The starting design is a 122-residue nanobody directed at a mobile element protein from Methanosarcina siciliae.

Target sequence: MVDGDRKNDLGYIFTSIDCTGRHVALKRGTFAEKILKKYRELTAELIKEGIEFAHIVARDPEDSRRRSYYRIIINPVEGRTDFTNIKVVVEETKDEYDEIVTAHLVRHLKTEKSEGGILYDAGFAGKS

Starting nanobody: QVQLQESGGGSVQAGGSLKLSCAASGRTFGIAEMGWFRQAPGQDREFVATILRNGRAQYADSVKGRFTISRDNAKNTGYLQMNSLKPEDTAVYYCAALRILDSRGLEYEPYWGQGTQVTVSS

Computed backbone of the complex, before any changes:
Amino acid sequence: MVDGDRKNDLGYIFTSIDCTGRHVALKRGTFAEKILKKYRELTAELIKEGIEFAHIVARDPEDSRRRSYYRIIINPVEGRTDFTNIKVVVEETKDEYDEIVTAHLVRHLKTEKSEGGILYDAGFAGKS
Amino acid sequence: QVQLQESGGGSVQAGGSLKLSCAASGRTFGIAEMGWFRQAPGQDREFVATILRNGRAQYADSVKGRFTISRDNAKNTGYLQMNSLKPEDTAVYYCAALRILDSRGLEYEPYWGQGTQVTVSS
């Protein structure tokens, strides 16, 4: 029984299975040093929702090991009821978990040209 | 434009069950996510549950284990099965839908229903 030997002991905020069935992790250092320093309104829960309930997953146009998860969310700023978008960038690794490398809020879902384009689409499947 | 019509609300005793429906009509292609929110008098609208087209669902902590969200994509209809109802579940329940028009992410449209009353008596 390994219930006390979790990936949290290796410095992960969370590990999860994303919307495409891949194993993904968020490291404490990445969250604290890269994400929160720039985007204090982002929580680990919003980032996890971004990969588990993404509306679109797209290939990174400049790094073939990376993919971006886009999810339309209610604006996390207190008092706001408008919509915004979370973008979560994941890099494929040779380890047990692919790694979240950054996350931020963006005004538009961005699926600009990249070879191979869209990897996953939660709401558009009726056209394919 | 999409119209959302809720049904299935009403009055029940504590411990009872209700099933809400939300039928979408009009230009219903591209409904990526359907969900339920509720609002009690004097309170802000509160998230209850949401479901993606592929069946992945998320729930507010206050309803986990008691409520089940589902959708029938062929009928463009979402459902909320509410079991073990409590007086604090009393609210107007609003259906919401998010339509994404273009996979390139250029356009999306949120829609709200008009609401259906759920009243749970002690």

Every structure and every effect on binding described here is computed rather than measured. Numbering runs sequentially along each chain, not by an antibody scheme, and residues belong to the binder unless marked as the target's.

All three binding loops meet the target. In CDR1, Glu33 pairs with target His55 and Arg71. In CDR2, Leu52, Arg56 and Gln58 gather around target Phe53. In CDR3, Leu98 and Tyr108 rest on target Ile72, Ile100 on target Phe124 and Pro110 on target Phe83. Framework Phe37 lies against target Ile74. Each variant is made from the baseline, the best design so far, and compared with it.

## Variant 1: Gln58Tyr/Arg104Ile

Gln58 hydrogen-bonds to target Glu49 and lies against target Phe53, while Arg104 in CDR3 has no lasting contact. The binder with Gln58Tyr/Arg104Ile should bind less avidly than the baseline. No reliable pose emerges. A bulky tyrosine may fit poorly beside the glutamate, but either mutation could be responsible.

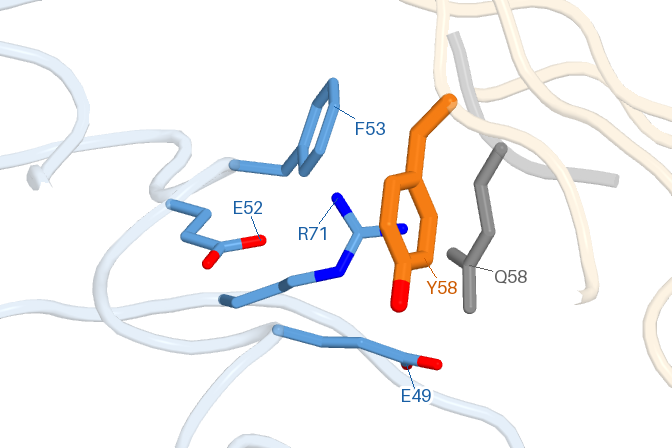
Gln58Tyr near target Glu49, Glu52, Phe53 and Arg71, with the old side chain gray, the new one orange and target residues blue. Each close-up shows one of several predicted models, with close polar atoms joined by dashes; some don't hold up in repeat predictions, and the text doesn't count them.

## Variant 2: Gly30Ser/Arg104Ser

Gly30 in CDR1 grazes target Gly123, and Arg104 has no steady partner. Gly30Ser/Arg104Ser is predicted to reduce affinity. The model cannot place this variant with confidence, and the sparse original contacts do not explain the loss.

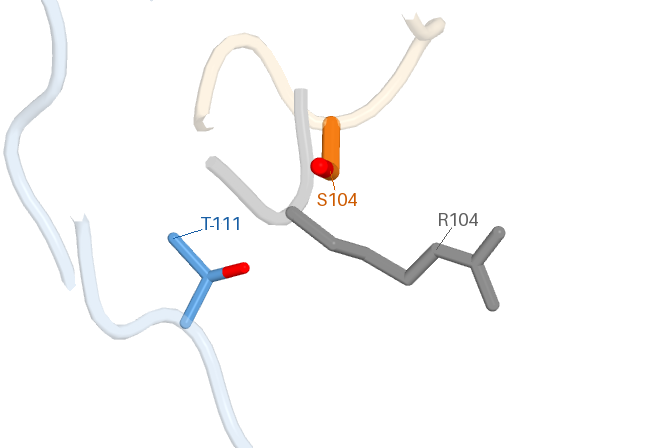
Arg104Ser near target Thr111, overlaid on the baseline pose.

## Variant 3: Leu52Ile/Pro110Asn

Leu52 rests on target Phe53, and Pro110 on target Phe83. Modeling suggests that with Leu52Ile/Pro110Asn the binder loses much of its affinity. Its placement becomes uncertain. Both aromatic contacts may suffer, since isoleucine branches closer to the backbone than leucine and asparagine is polar.

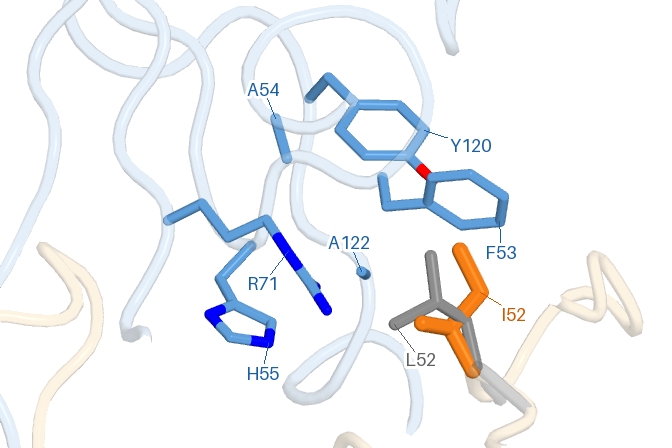
Leu52Ile near target Phe53, His55 and Arg71, overlaid on the baseline pose.

## Variant 4: Gln58Arg/Arg104Gly

Gln58 touches target Glu49 and Phe53, whereas Arg104 holds nothing steadily. The binder with Gln58Arg/Arg104Gly should bind more avidly, and it becomes the baseline.

Arg58 keeps both contacts and forms a salt bridge with target Glu49, although it lies near the like charge of target Arg71. Gly104 brushes target Ser114. Ile100 gains target Ile56 and Asp121, while Pro110 leaves target Phe83. The salt bridge is a plausible cause, but glycine may also let CDR3 settle differently.

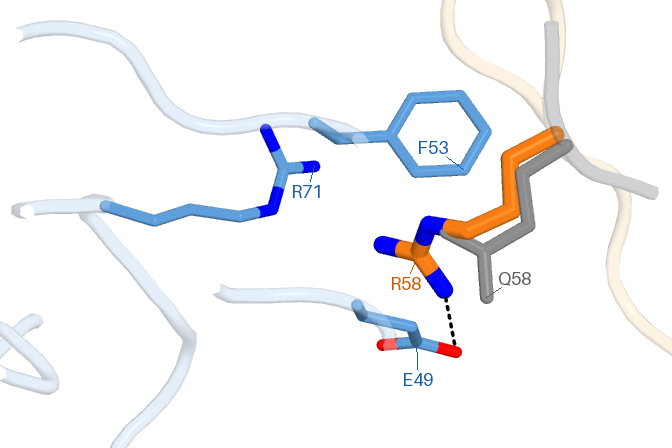
Gln58Arg beside target Glu49, Phe53 and Arg71.

## Variant 5: Glu33Arg/Glu107Ile

Glu33 hydrogen-bonds to target His55 and pairs with target Arg71, while Glu107 in CDR3 forms a salt bridge with target Lys110. Glu33Arg/Glu107Ile is predicted to reduce affinity sharply. No dependable pose remains. The likely reason is that two charge pairs disappear and an arginine is set opposite an arginine.

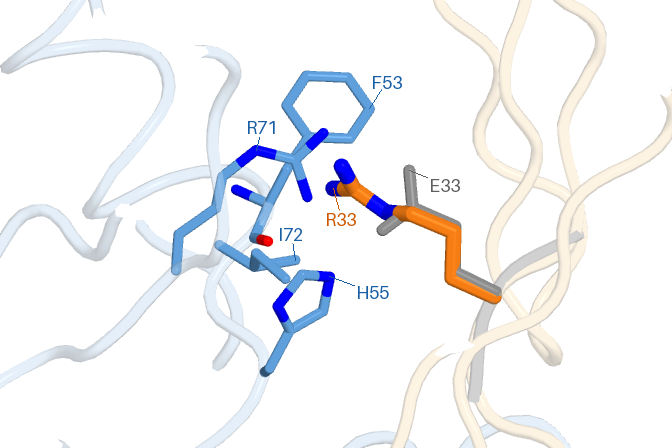
Glu33Arg near target Phe53, His55, Arg71 and Ile72, overlaid on the baseline pose.

## Variant 6: Leu98Glu/Ile100Val

Leu98 covers target His55 and Ile72, and Ile100 contacts target His55, Ile56, Asp121 and Ala122. Modeling suggests that Leu98Glu/Ile100Val costs the binder a great deal of affinity. The binding geometry is unresolved. Burying a carboxylate against a nonpolar strand residue is probably expensive, and the shorter valine may add to the loss.

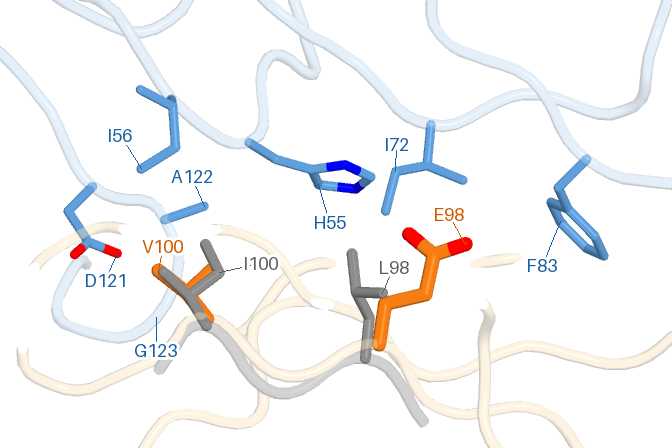
Leu98Glu and Ile100Val near target His55, Ile56, Ile72 and Asp121.

## Variant 7: Leu52Arg/Tyr108Leu

Leu52 lies on target Phe53. Tyr108 lies on target Ile72 and Leu109 and hydrogen-bonds to target Asn85. The binder with Leu52Arg/Tyr108Leu should bind far less avidly. The model finds no convincing arrangement. A charge at a nonpolar contact and the loss of a broad ring could each contribute.

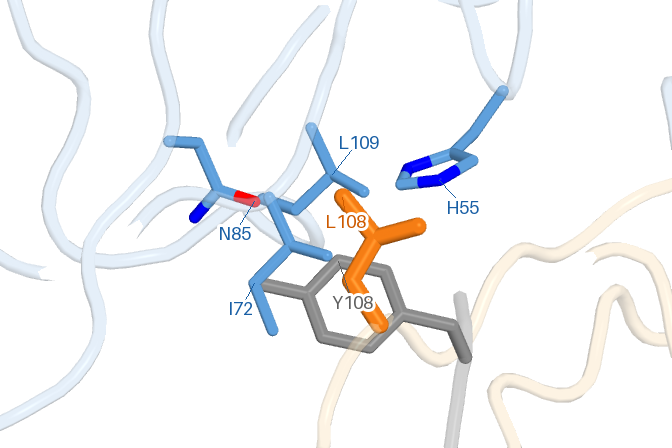
Tyr108Leu near target His55, Ile72, Asn85 and Leu109, overlaid on the baseline pose.

## Variant 8: Pro110Ile

In the current baseline, Pro110 makes no persistent contact. Pro110Ile is predicted to enhance affinity and is carried forward. Ile110 reaches target Phe83, while Tyr108 loses its hydrogen bond to target Asn85. Added hydrophobic contact probably outweighs that loss, a reading consistent with the poor prediction for the variant carrying polar asparagine here.

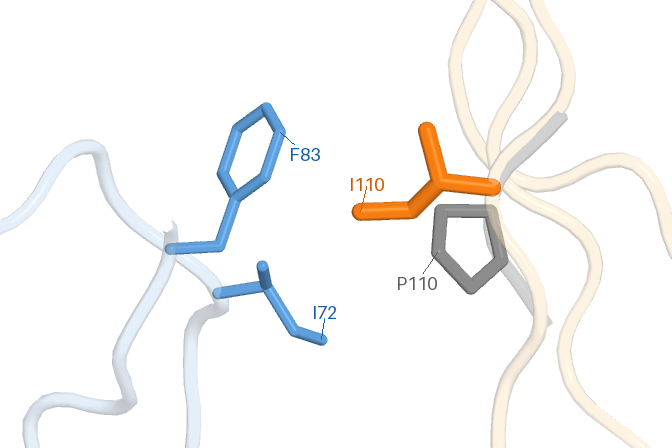
Pro110Ile beside target Ile72 and Phe83.

## Variant 9: Ile31Ser

Ile31 in CDR1 only skims target Gly123. Modeling suggests that with Ile31Ser the binder suffers a large loss of affinity. Ser31 has no steady contact, and Phe29 comes away from target Phe124. These changes seem too small to explain the result, so isoleucine may be supporting the shape of the loop.

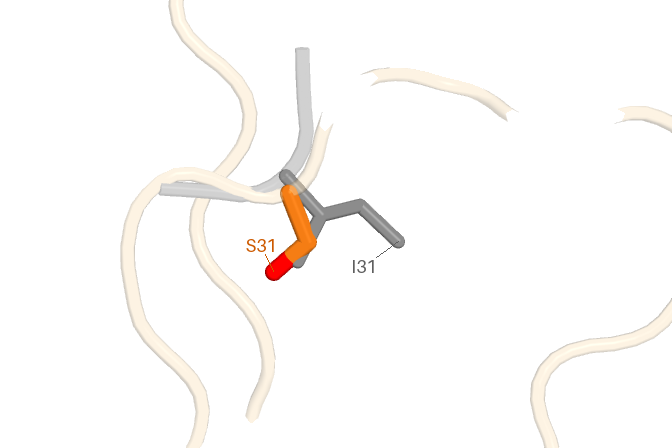
Ile31Ser, with no target residue close enough to be drawn.

## Variant 10: Arg53Val/Arg58His

Arg53 in CDR2 leans on target Gly123, and Arg58 touches target Phe53 and pairs with target Glu49. The binder with Arg53Val/Arg58His should bind less avidly. Val53 just reaches target Ala122. His58 keeps both neighbors but trades the salt bridge for a hydrogen bond. The weaker pairing may account for the decline, despite new contacts from Ser103 to target Ile56 and Asp121, though Arg53Val could share the cost.

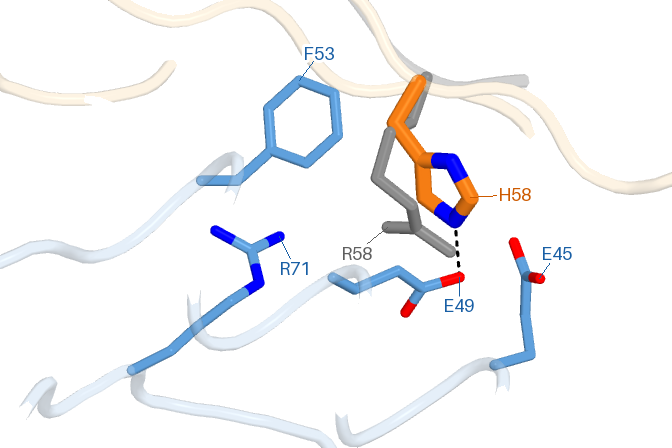
Arg58His near target Glu45, Glu49, Phe53 and Arg71.

## Variant 11: Leu52Val/Tyr108Phe

Leu52 contacts target Phe53, and Tyr108 contacts target Ile72 and Leu109. Leu52Val/Tyr108Phe is predicted to reduce affinity. Both new residues keep the same partners, so the contacts offer no clear explanation. Valine may fill the space less well, or the tyrosine hydroxyl may matter even without its earlier hydrogen bond.

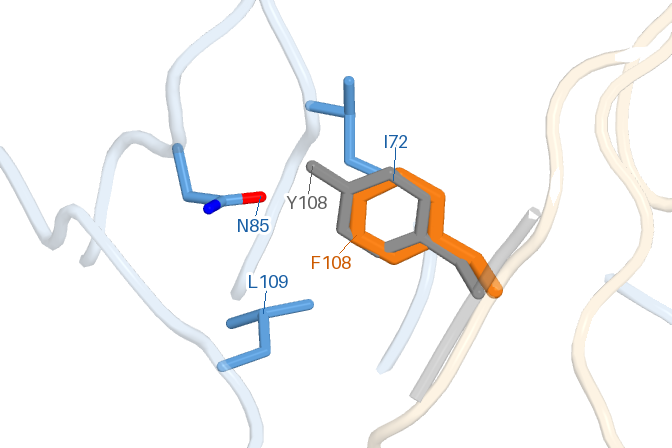
Tyr108Phe beside target Ile72, Asn85 and Leu109.

## Variant 12: Ala32Val/Gly105Asn

Ala32 in CDR1 sits on target Ala122, and Gly105 in CDR3 grazes target Ser114. Modeling suggests that the binder loses affinity with Ala32Val/Gly105Asn. Val32 adds target His55 and Gly123, Asn105 brushes target Lys110 and Ser114, and Ser103 gains target Ile56 and Asp121. Ile100, however, loses target His55. The larger valine may crowd it out, or asparagine may restrict CDR3.

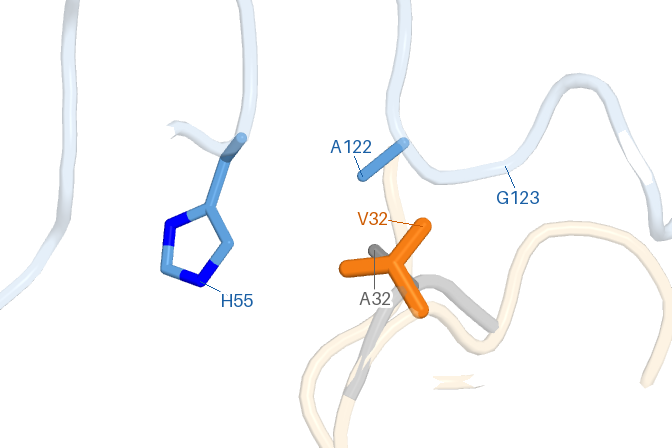
Ala32Val beside target His55, Ala122 and Gly123.

## Variant 13: Phe29Ser/Ala96Gly

Phe29 in CDR1 rests on target Phe124, while Ala96, at the base of CDR3, has no steady target contact. The binder with Phe29Ser/Ala96Gly should bind more avidly, and it becomes the baseline. Ser29 scarcely meets target Phe124, and Gly96 gains no partner. The contacts do not account for the improvement, which may come from altered loop conformations.

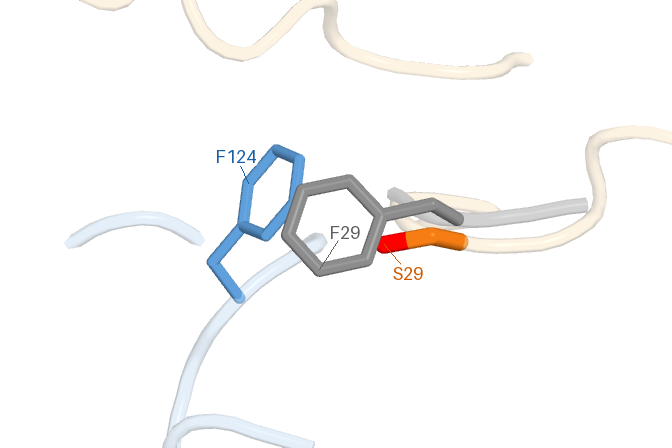
Phe29Ser near target Phe124.

## Variant 14: Arg58Gln/Tyr108Gly

Arg58 pairs with target Glu49 and touches target Phe53, while Tyr108 covers target Ile72 and Leu109. Arg58Gln/Tyr108Gly is predicted to reduce affinity greatly. Gln58 returns to a hydrogen bond with target Glu49, Gly108 only grazes target Ile72 and Phe83, and the binder shifts on the target. Losing a salt bridge and an entire ring probably weakens two separate anchors.

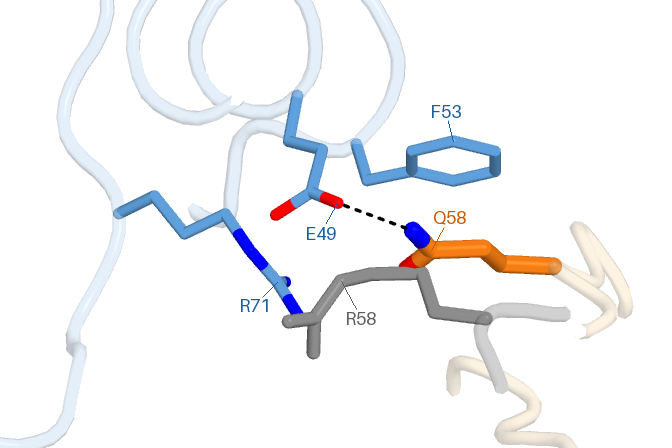
Arg58Gln beside target Glu49, Phe53 and Arg71.

## Variant 15: Glu33Ala

Glu33 hydrogen-bonds to target His55, forms a salt bridge with target Arg71 and touches target Ile74. Modeling suggests that with Glu33Ala the binder loses much of its affinity. No trustworthy pose is found. Because this mutation stands alone and introduces no repulsion, it implies that the glutamate's own interactions are important.

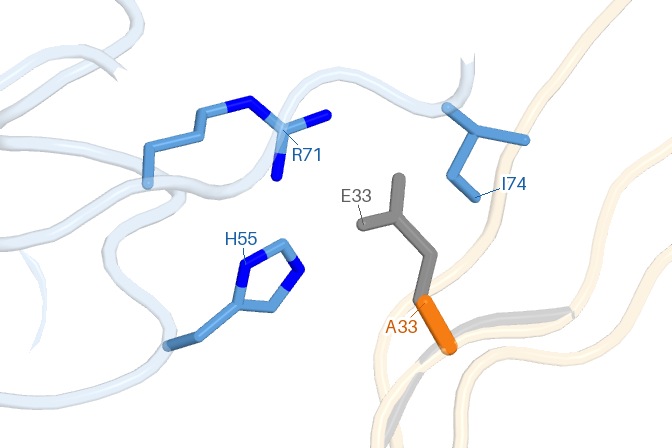
Glu33Ala near target His55, Arg71 and Ile74, overlaid on the baseline pose.

## Variant 16: Ile100Glu

Ile100 lies against target His55 and Ile56. The binder with Ile100Glu should bind less avidly. Glu100 instead touches target Phe124 and sits near the like charge of target Asp121. Ser103, Gly104 and Tyr108 pick up contacts, but these apparently cannot offset the repulsion and the lost nonpolar packing.

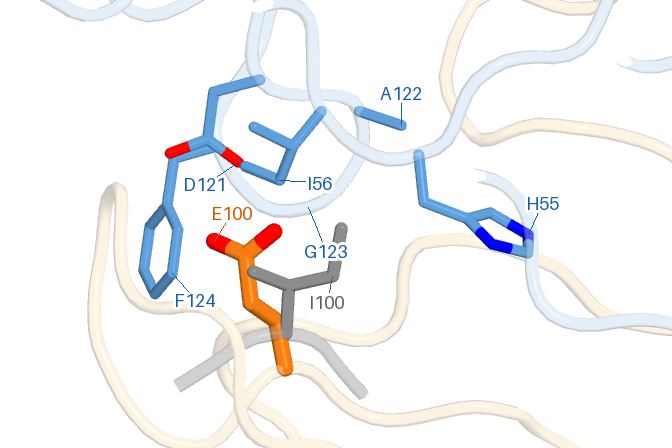
Ile100Glu near target His55, Ile56, Asp121 and Phe124.

## Variant 17: Leu101Ile/Gly104Tyr

In CDR3, Leu101 skims target Phe124, and Gly104 skims target Ser114 and Ile118. Leu101Ile/Gly104Tyr is predicted to leave affinity about the same, so the baseline stays. Ile101 has no steady contact, while Tyr104 rests on target Ser114 and hydrogen-bonds to it through the backbone. Ser103 also bonds to that serine, and Asn54 to target Tyr120. Position 104 evidently has room for a ring, but the new bonds may merely replace bonds to water.

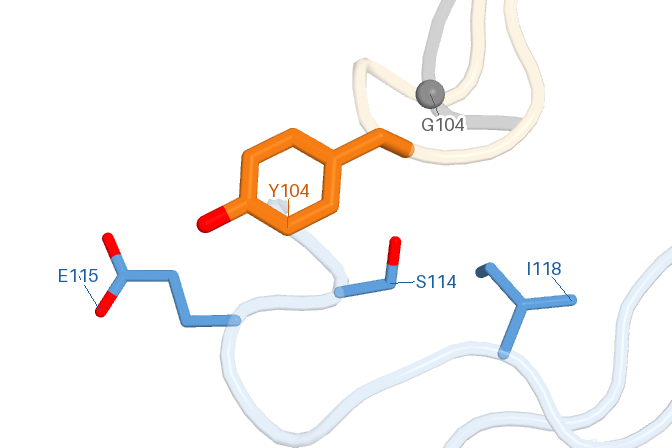
Gly104Tyr beside target Ser114, Glu115 and Ile118.

## Variant 18: Asp102Gly

Asp102 in CDR3 lies against target Phe124. Modeling suggests that the binder loses affinity with Asp102Gly. Gly102 has no lasting contact, and Ile100 leaves target Ile56. Ala32 moves from target Ala122 to Phe124, while Leu52 gains target Ala122 and Arg53 bonds to the backbone of target Gly123. The aspartate may help hold CDR3 in a shape that seats Ile100.

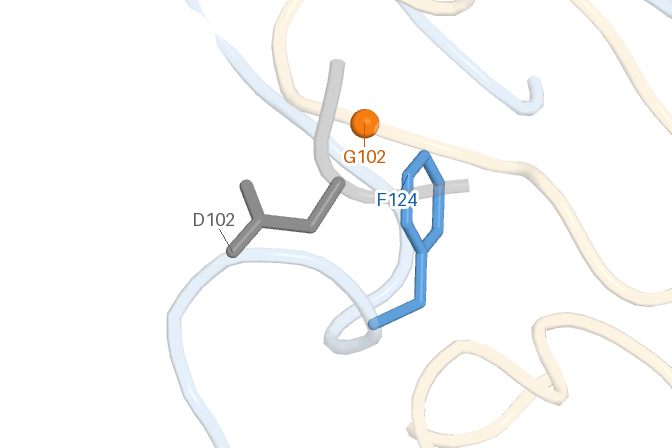
Asp102Gly near target Phe124.

## The final design

The best design is variant 13, which carries Phe29Ser/Gln58Arg/Ala96Gly/Arg104Gly/Pro110Ile. It is predicted to bind far more strongly than the starting nanobody, and its interface is modeled with confidence.

Final sequence: QVQLQESGGGSVQAGGSLKLSCAASGRTSGIAEMGWFRQAPGQDREFVATILRNGRARYADSVKGRFTISRDNAKNTGYLQMNSLKPEDTAVYYCGALRILDSGGLEYEIYWGQGTQVTVSS

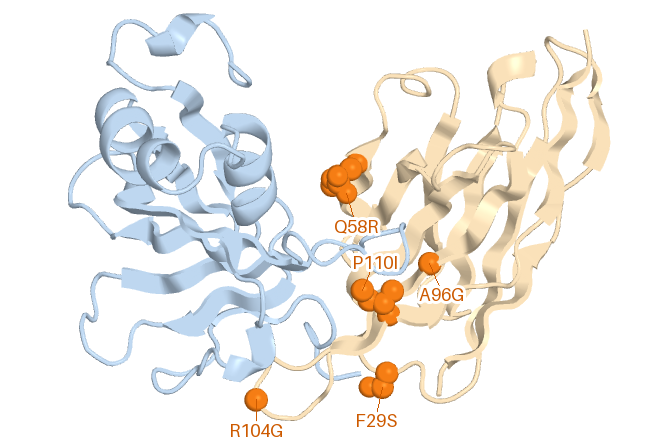
The final complex, with the target pale blue, the binder pale orange and side chains that differ from the start as orange spheres.

## What the target favors

The predictions favor a broad nonpolar surface held in place by complementary charges. The best-supported charge is glutamate at binder position 33, facing target His55 and Arg71. Arginine at 58 suits target Glu49, although it is only ever changed alongside another residue. Leu52 and Arg56 complete the packing around target Phe53, with Arg56 also bonding to the target backbone.

On the target's strands, the models favor Leu98 and Ile100 over His55, Ile56 and Ile72, and Tyr108 between target Ile72 and Leu109. The evidence for Leu52, Leu98 and Tyr108 comes only from double mutants. Position 110 favors a hydrophobic side chain, and in the final model Ile110 lies on target Ile74, beside framework Phe37 and Trp112. Leu106 adds packing on target Ile56, Tyr70 and Leu109, but is never varied.

The predictions argue against removing or reversing the charge at 33, placing acids at 98 or 100, and shrinking Leu52 or Tyr108. They also favor keeping Ile31 and Asp102, whose few contacts understate their apparent value. Positions 29 and 104 can do without large side chains, and extra contacts at the edge of the site do not by themselves improve predicted binding.